The target was a zinc peptidase from Syntrophomonadaceae, possibly a single domain of it, with this sequence: MAFDILRLFATRGNTMLEMYKIAERENIDIEWQDFIPPVRGIYWAPTGIPPVIWLDKSLEHNHRLLRCVMAEELGHHFTTAGNCLCRTYFNYRDRLNVSRAEYRALRWAAEYLIPKRRLQKALRAGNDTLWGLAELFDVTEEMMKFRLGLMKCT

The starting design was a 68-residue minibinder: MTAEEILEEIEELEEMFEEFRETGDVELGYEVRKFVPQIYKEIAQSEDDEEALQNLNDQLFDLQGEYA

Predicted complex (target, then binder):
């Protein structure tokens, strides 16, 4: 399991490996689980024991969604003080009703995966389609659309 | 497993959560953390009614939230 996970991360670039190392340093366990749709991941930090990130097994073969879900779970860790329980649904309609806490986690994930300087450089180079930018940063189009929205709010 | 059998496990889990809250027993906390994903897996593998399974999934998540 762990050896296969590291090889998977190596073939998709270093961002997944970076997030795995971040979780290790933060004492966050990462585990694959079976969820029913539309749940794609859970971050759970119960009182008295270390936090865990649960990733739905279907993500193993959807690398862009996996990157986005993992980043959002880490976002919950870094943007929420204290105990927390959060589910990740990667559905644009559901995002319009998210709490402030979910928004902060998603913002953290978007800025982590799509750094401002790299995005600005790509835009100046003429990359102006949603699908092209999503491909360039290896994220879902929904994540890229959210990230572009953050640029307008600066 | 049937939705009724899964509900019985969620009720058992609730008792374990209450004991964990009262005692602060770290070993019990880890037992709870292992039991929760087992129940999610049983929900995911069940062939019972889809609406009943979604209700159980939400019930389990709400229970976790009480003890976050």
């Amino acid at each position: 399991m762990a050896f296969d996970i590291l090889r998977l991360f190596a073939t998709r670039g270093n961002t997944m490996l970076e997030m795995y190392k971040i979780a290790e340093r933060e004492n966050i366990d990462i585990e694959w689980q079976d969820f029913i749709p539309p749940v794609r991941g859970i971050y759970w930090a119960p009182t008295g024991i270390p936090p865990v990130i649960w990733l739905d097994k279907s993500l193993e073969h959807n690398h862009r969604l996996l990157r986005c879900v993992m980043a959002e779970e880490l976002g919950h860790h870094f943007t929420t003080a204290g105990n927390c329980l959060c589910r990740t649904y990667f559905n644009y309609r559901d995002r319009l009703n998210v709490s402030r806490a979910e928004y902060r986690a998603l913002r953290w994930a978007a800025e982590y995966l799509i750094p401002k300087r790299r995005l600005q450089k790509a835009l100046r180079a003429g990359n102006d389609t949603l699908w092209g930018l999503a491909e360039l940063f290896d994220v879902t189009e929904e994540m890229m659309k959210f990230r572009l929205g953050l640029m307008k709010c600066t | 497993m049937t939705a009724e059998e899964i509900l019985e496990e969620i009720e058992e889990l609730e008792e374990m959560f209450e004991e964990f809250r009262e005692t602060g027993d770290v070993e019990l906390g880890y037992e709870v953390r292992k039991f929760v994903p087992q129940i999610y897996k049983e929900i995911a593998q069940s062939e019972d009614d889809e609406e009943a399974l979604q209700n159980l999934n939400d019930q389990l998540f709400d229970l976790q939230g009480e003890y976050a």

The site combined strands carrying Asp29, Ile42, Trp44, Val52, Trp54, Leu85 and Arg87 with loops around Ile36, Ile49 and Asn83. The binder's first helix met it through Phe17. The second laid Tyr30, Arg33, Val36 and Tyr40 across it, and the third contributed Gln54, Asp58 and Phe61, among others. All structures and binding outcomes here came from a prediction model, and none was measured in an assay. Each step made substitutions in the baseline, the best binder up to that point.

Step 1 changed tyrosine 40 to lysine and alanine 68 to histidine. The variant was far less likely to bind, by the model, and had no reliable pose. Tyr40 had rested on the target's Phe35 and Ile42, and Ala68 on its Cys84. A charged lysine would probably suit that hydrophobic pair poorly, though the histidine may have shared the blame.

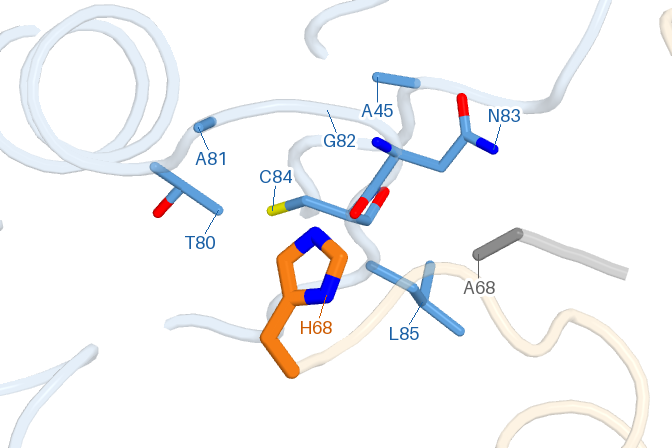
Alanine 68 to histidine, overlaid on the baseline pose near Asn83, Cys84 and Leu85, with the old side chain gray, the new one orange and target residues blue. Each close-up shows one of several predicted models, with close polar atoms joined by dashes; some don't hold up in repeat predictions, and the text doesn't count them.

Step 2 changed leucine 53 to phenylalanine and alanine 68 to glutamine. The modelled interface was about as good as before, so the baseline stayed. Either residue at 53 only grazed the target's Ile36. Gln68 reached beyond the target's Cys84 to Asn83 and Leu85, hydrogen bonding to the Leu85 backbone, but these additions at the binder's tip brought no net benefit.

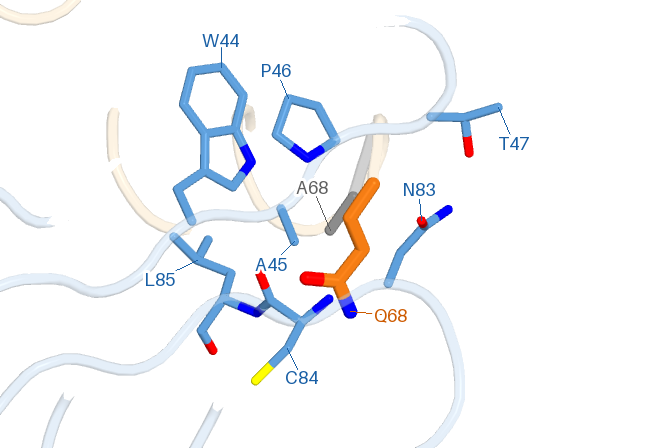
Alanine 68 to glutamine, beside the target's Asn83, Cys84 and Leu85.

Step 3 changed tyrosine 40 to phenylalanine, leucine 53 to phenylalanine and asparagine 57 to leucine. The variant roughly tied in silico and was not kept. The binder shifted: Phe40 lay on the target's Ile42 and Leu85 instead of Phe35 and Ile42, and positions 53 and 57 left its Ile36. New packing by the binder's Phe20 and Val32 may have offset losses by its Ile43 and Ala44.

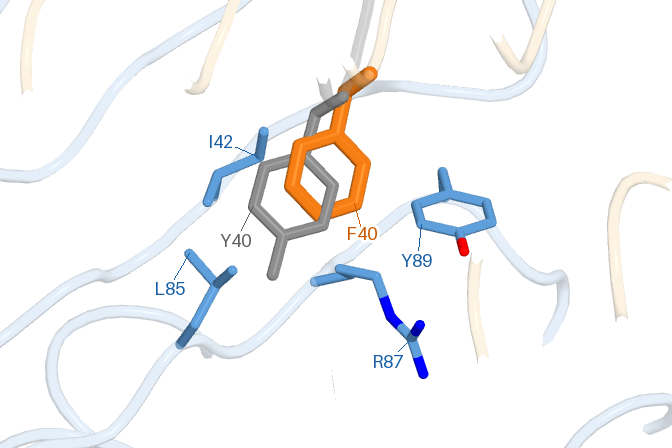
Tyrosine 40 to phenylalanine near the target's Ile42 and Leu85, with the old binder overlaid on the new pose.

Step 4 changed tyrosine 30 to valine, tyrosine 40 to leucine and alanine 44 to tyrosine. The result was far inferior by the score, and the model could not place it confidently. Smaller side chains replaced the rings that had covered the target's Ile49 and Pro50 and its Phe35 and Ile42. Meanwhile, a bulky ring appeared where alanine had fitted against the target's Asp34 and Phe35. Lost packing and crowding were both plausible causes.

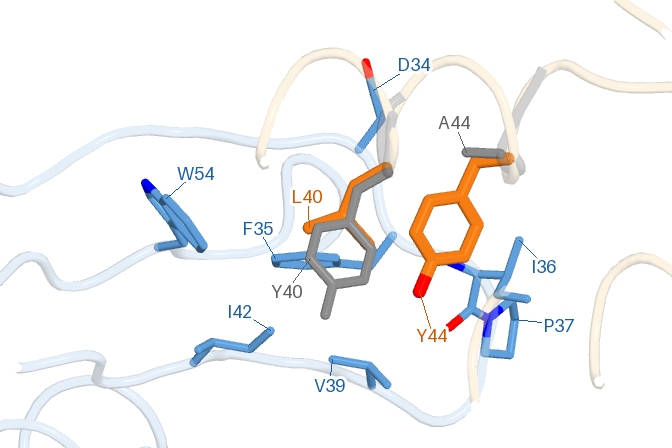
Alanine 44 to tyrosine and tyrosine 40 to leucine, overlaid on the baseline pose near the target's Asp34, Phe35 and Ile42.

Step 5 changed phenylalanine 20 to tryptophan and glutamine 64 to alanine. The modelled interface improved, and this variant became the baseline. Phe20 had only brushed the target's Thr47, whereas the larger indole reached its Trp44, Pro46 and Ile49. Ala64 still touched the target's Trp44 and Leu85, without bringing a polar amide against them. Both changes suited a hydrophobic surface, and their contributions could not be separated.

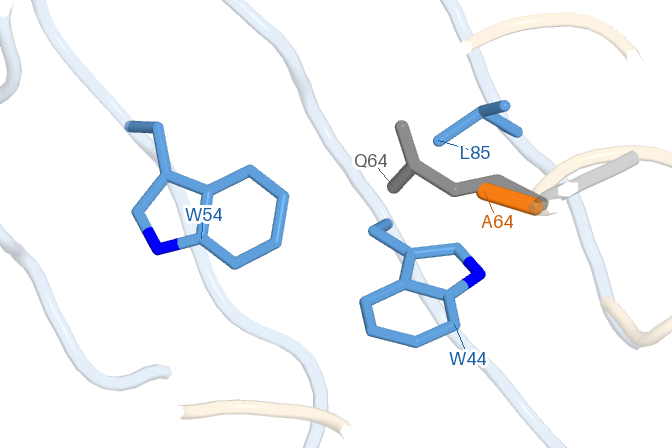
Glutamine 64 to alanine, beside the target's Trp44, Trp54 and Leu85.

Step 6 changed tyrosine 40 to histidine, glutamine 54 to glycine and phenylalanine 61 to tyrosine. The variant underperformed in silico and was dropped. His40 gained a hydrogen bond to the target's Ile36 backbone but left its Ile42. Tyr61 moved onto that Ile42, abandoning Leu85, Cys86 and Arg87. Glycine, which also tends to destabilize helices, lost the glutamine's packing on the target's Ile36 and its bond to the target's Pro37 backbone.

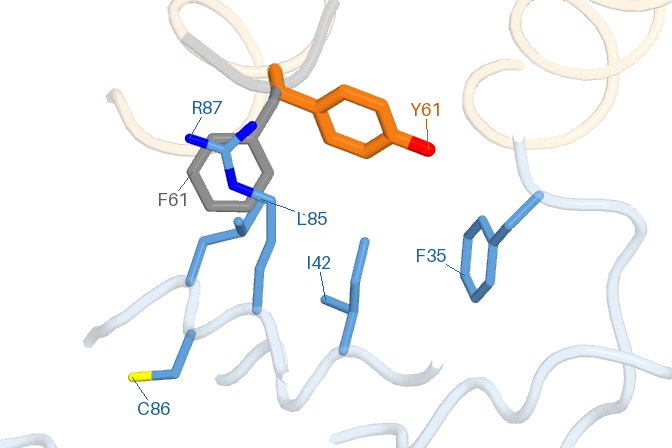
Phenylalanine 61 to tyrosine, near the target's Ile42, Leu85 and Arg87.

Step 7 changed proline 37 to alanine, aspartate 49 to asparagine and asparagine 57 to leucine. Together they were expected to enhance affinity, and all were carried forward. Ala37 stayed against the target's Trp54 and formed a backbone hydrogen bond with its Gln33. Removing a proline may have let the helix seat better, since the binder's Arg33 and Tyr40 now reached that tryptophan too. Leu57 gave the target's Ile36 a nonpolar partner, while position 49 remained out of contact.

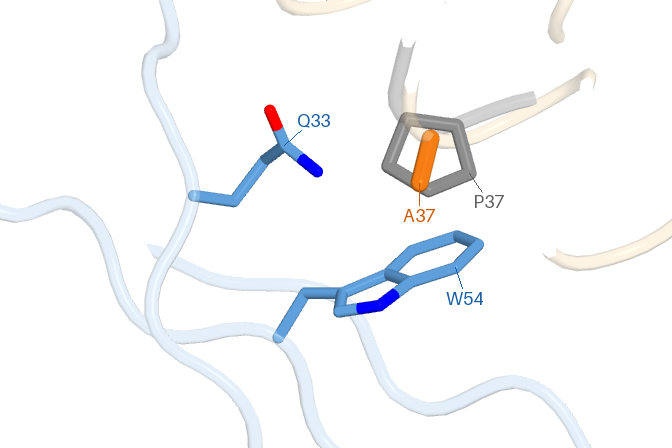
Proline 37 to alanine, beside the target's Gln33 and Trp54.

Step 8 changed alanine 44 to proline, aspartate 58 to glutamine and phenylalanine 61 to leucine. By the model, this variant was less likely to bind, and it was set aside. Neutral Gln58 lost the salt bridge to the target's Arg87, and Leu61 retained only its Leu85. Pro44 touched the target's Ile36 instead of Asp34 and Phe35. The proline may have distorted the second helix, where Ala37 and Tyr40 lost their newly gained contacts.

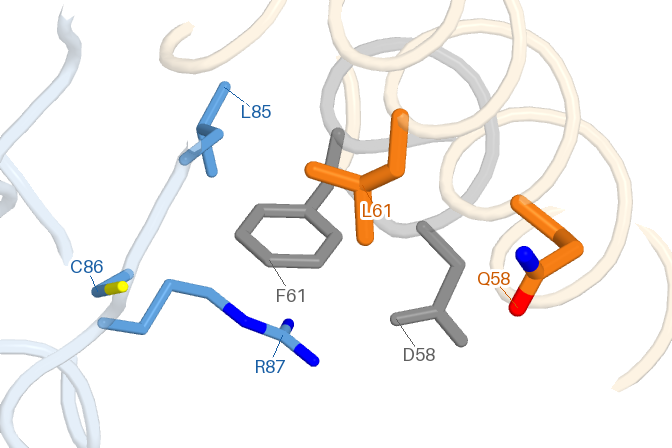
Phenylalanine 61 to leucine and aspartate 58 to glutamine, near the target's Leu85, Cys86 and Arg87.

Step 9 changed leucine 7 to phenylalanine and lysine 41 to threonine. The modelled interface deteriorated, leaving the baseline in place. Position 7 never held the target, and position 41 only skimmed its Gln33 and Asp34 before and after, so their own contacts did not explain the result. The effect may have been indirect, as the binder's Tyr40 traded the target's Gln33 and Ile42 for Ile36.

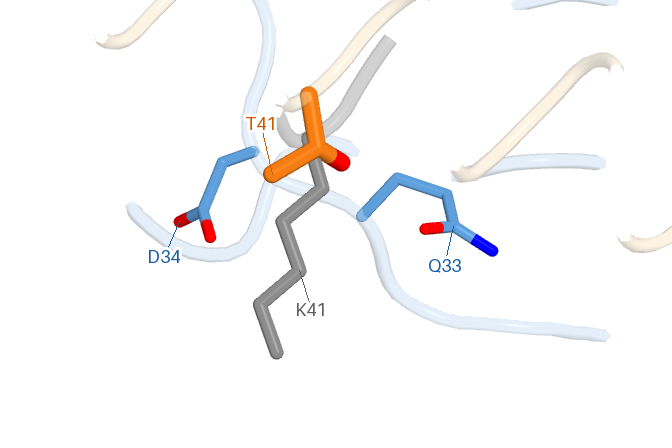
Lysine 41 to threonine, beside the target's Gln33 and Asp34.

Step 10 changed phenylalanine 17 to proline, tyrosine 40 to tryptophan and glutamine 54 to glutamate. The variant badly underperformed in silico. Pro17 gave up the packing on the target's Trp44 and probably disturbed the first helix. Glu54, lacking an amide donor, lost the hydrogen bond to the target's Pro37 backbone. Trp40 kept the target's Phe35, Ile42 and Trp54 but not Gln33, and the binder's Asp58 lost its salt bridge.

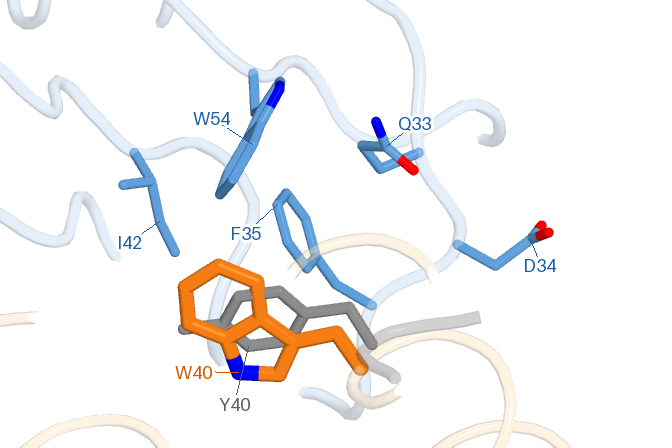
Tyrosine 40 to tryptophan, among the target's Phe35, Ile42 and Trp54.

Step 11 changed phenylalanine 17 to methionine, glutamine 54 to methionine and glutamine 59 to isoleucine. This set was expected to reduce affinity and was not retained. Met17 did not reproduce the ring's contact with the target's Trp44, and Met54 could not donate a hydrogen bond to its Pro37 backbone. Position 59 had no lasting contact either way. Hydrophobicity alone apparently did not replace a fitting shape or polar group.

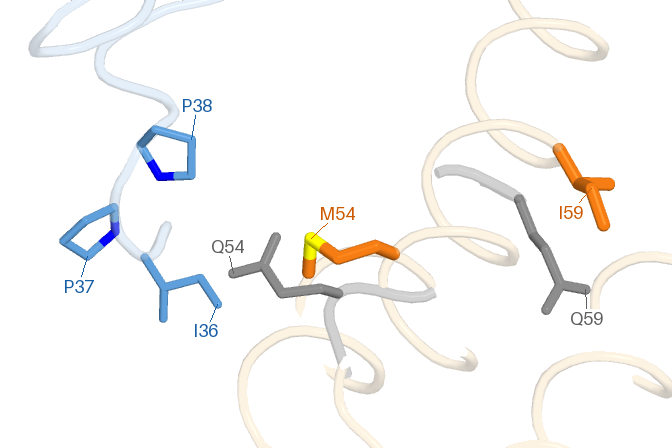
Glutamine 54 to methionine and glutamine 59 to isoleucine, shown with the target's Ile36, Pro37 and Pro38.

Step 12 changed arginine 33 to tyrosine, tyrosine 40 to tryptophan and phenylalanine 61 to alanine. Predicted binding fell sharply, and no dependable pose emerged. Arg33 had lain against the target's Trp44, Ile49, Val52 and Trp54 while forming salt bridges with its Asp29 and Glu31, a pairing tyrosine could not supply. The larger ring at 40 and the removal of the ring covering the target's Leu85 and Arg87 may have added to the loss.

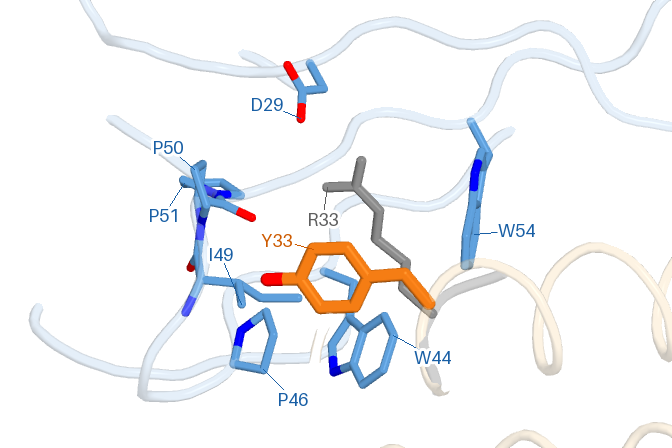
Arginine 33 to tyrosine, overlaid on the baseline pose near the target's Asp29, Trp44 and Trp54.

Step 13 changed tryptophan 20 to phenylalanine, glycine 29 to phenylalanine and tyrosine 30 to asparagine. The variant was much less likely to bind, by the model, and its placement was uncertain. All three positions had bordered the target's Ile49. Earlier designs had docked with Phe20, so the likelier causes were crowding where Gly29 had just touched the loop, or loss of Tyr30's cover over the target's Ile49 and Pro50.

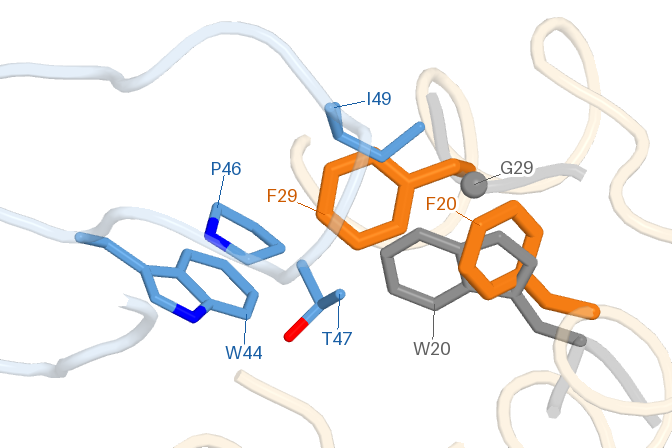
Glycine 29 to phenylalanine and tryptophan 20 to phenylalanine, near the target's Trp44, Pro46 and Ile49.

Step 14 changed arginine 33 to tryptophan, tyrosine 40 to leucine and phenylalanine 61 to valine. By the score this combination was greatly inferior, with no convincing docked arrangement. Tryptophan offered bulk but no charge for the target's Asp29 and Glu31. Leucine and valine also had less surface than the rings that had spanned the target's Phe35, Ile42 and Leu85. No single cause could be isolated.

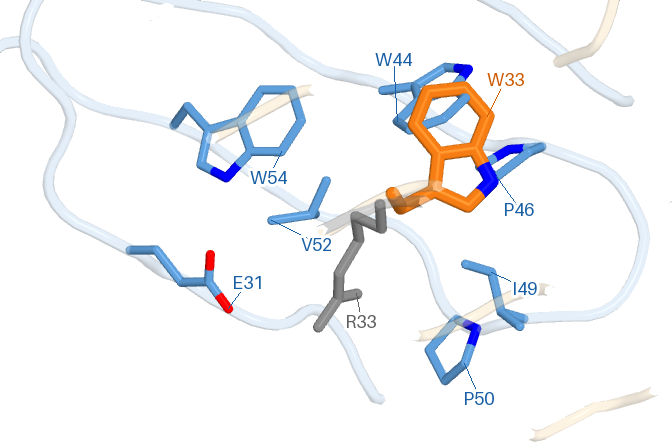
Tryptophan in place of arginine 33, overlaid on the baseline pose near the target's Glu31, Trp44 and Trp54.

Step 15 changed tryptophan 20 to leucine, arginine 33 to lysine and leucine 53 to valine. The modelled interface deteriorated severely, leaving no trustworthy pose. Leucine probably could not cover the target's Pro46 and Ile49 as the indole had. Lysine preserved the charge but not arginine's flat guanidinium group, and position 53 had been only marginally in contact with the target's Ile36.

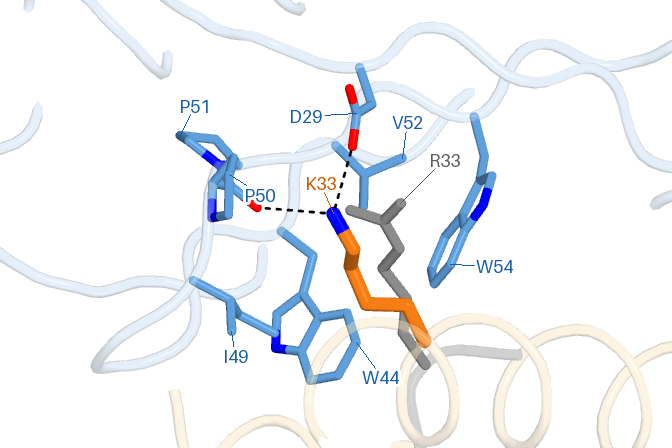
Arginine 33 to lysine, near the target's Asp29, Trp44 and Val52.

Step 16 changed arginine 33 to lysine and alanine 68 to tyrosine. The variant underperformed in silico and was discarded. Lys33 kept the salt bridges to the target's Asp29 and Glu31 but lost packing on its Asp29 and Trp54, suggesting that shape mattered as well as charge. Tyr68 added the target's Asn83 and a bond to its Leu85 backbone without rescuing the design. Since this variant still docked, lysine alone probably did not explain step 15.

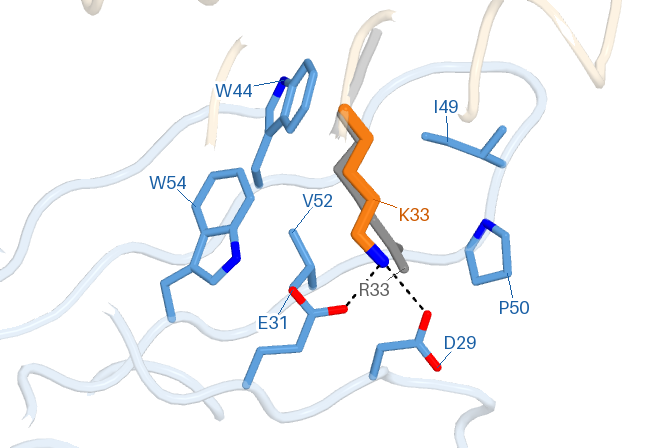
Arginine 33 to lysine, among the target's Asp29, Glu31, Trp44 and Trp54.

Step 17 changed tryptophan 20 to tyrosine and tyrosine 30 to leucine. The pair was expected to reduce affinity, so the baseline stood. Tyr20 exchanged packing on the target's Pro46 and Ile49 for a hydrogen bond to its Thr47 backbone, and Leu30 held Ile49 but lost Pro50. The binder's Gln54 and Asp58 also lost their polar links. New hydrogen bonds apparently did not repay these losses.

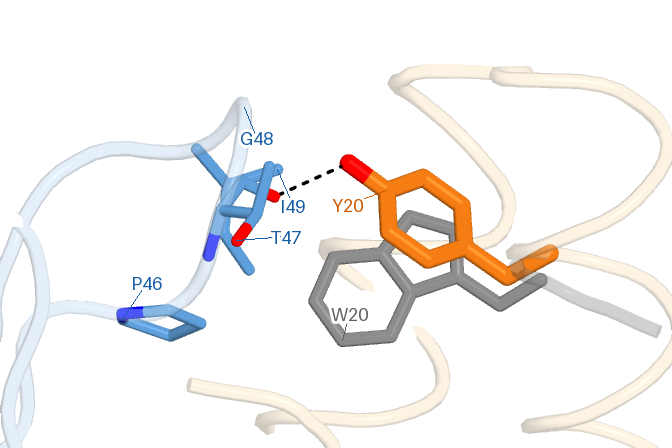
Tryptophan 20 to tyrosine, beside the target's Pro46, Thr47 and Ile49.

Step 18 changed glutamate 11 to aspartate, tyrosine 40 to phenylalanine and phenylalanine 61 to glutamine. The variant was superior by the score and became the baseline. Phe40 kept the tyrosine's packing on the target's Gln33, Phe35, Ile42 and Trp54, so the hydroxyl seemed dispensable. Gln61 touched only the target's Arg87, and position 11 stayed clear of the interface. The binder's Ile43 gained the target's Ile36 and Ala64 formed a backbone hydrogen bond with its Trp44, while Asp58 lost its salt bridge. These mixed changes did not fully explain the gain.

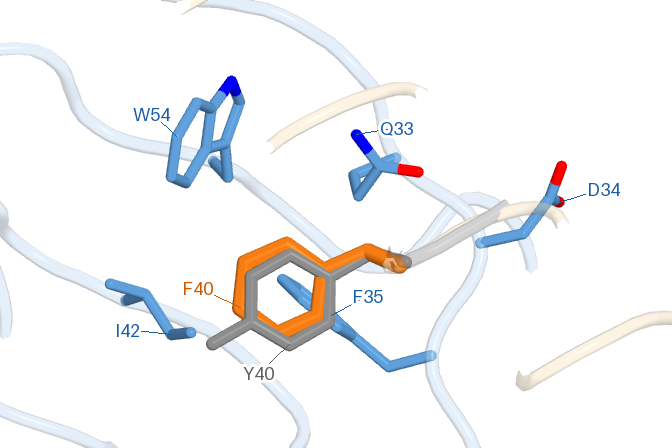
Tyrosine 40 to phenylalanine, among the target's Gln33, Phe35, Ile42 and Trp54.

The best design carried the substitutions of steps 5, 7 and 18. It far outperformed the start in silico, with a confidently predicted interface and this sequence: MTAEEILEEIDELEEMFEEWRETGDVELGYEVRKFVAQIFKEIAQSEDNEEALQNLLDQLQDLAGEYA

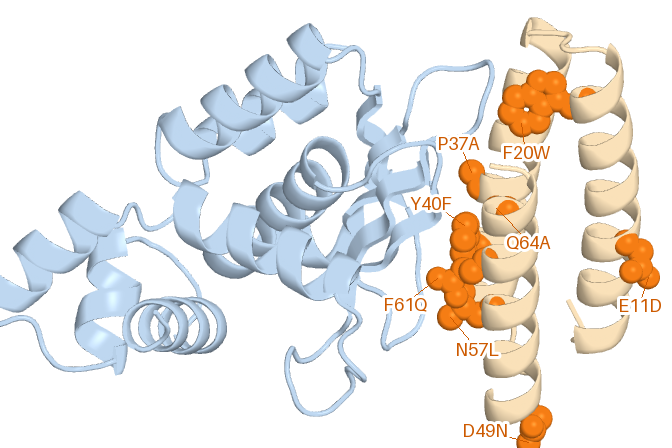
The final complex, with the target pale blue, the binder pale orange and side chains that differ from the start as orange spheres.

Because substitutions came in groups, the lesson for each position was an inference. The predictions favored a binder that covered the target's Trp44, Trp54 and neighboring loops with well-fitted, largely nonpolar side chains. At the center, binder Arg33 combined packing with charge pairing to the target's Asp29 and Glu31, and Val36 lay against both tryptophans. Binder Phe17 met the target's Trp44, while Trp20 and Tyr30 covered its loop from Pro46 to Pro50. Position 40 did best with phenylalanine or tyrosine over the target's Phe35 and Ile42.

The favored designs had small residues at binder positions 29, 37, 44 and 64, leucine at 57 against the target's Ile36, and glutamine at 54 to bond with its Pro37 backbone. Position 61 accepted glutamine beside the target's Arg87, and the salt bridge from Asp58 was not essential. The predictions argued against placing proline in the contacting helices, crowding the small positions, shrinking the rings at 17, 20, 30 and 40, or replacing Arg33, even with lysine. Extra contacts from position 68 brought no predicted advantage in the combinations tried.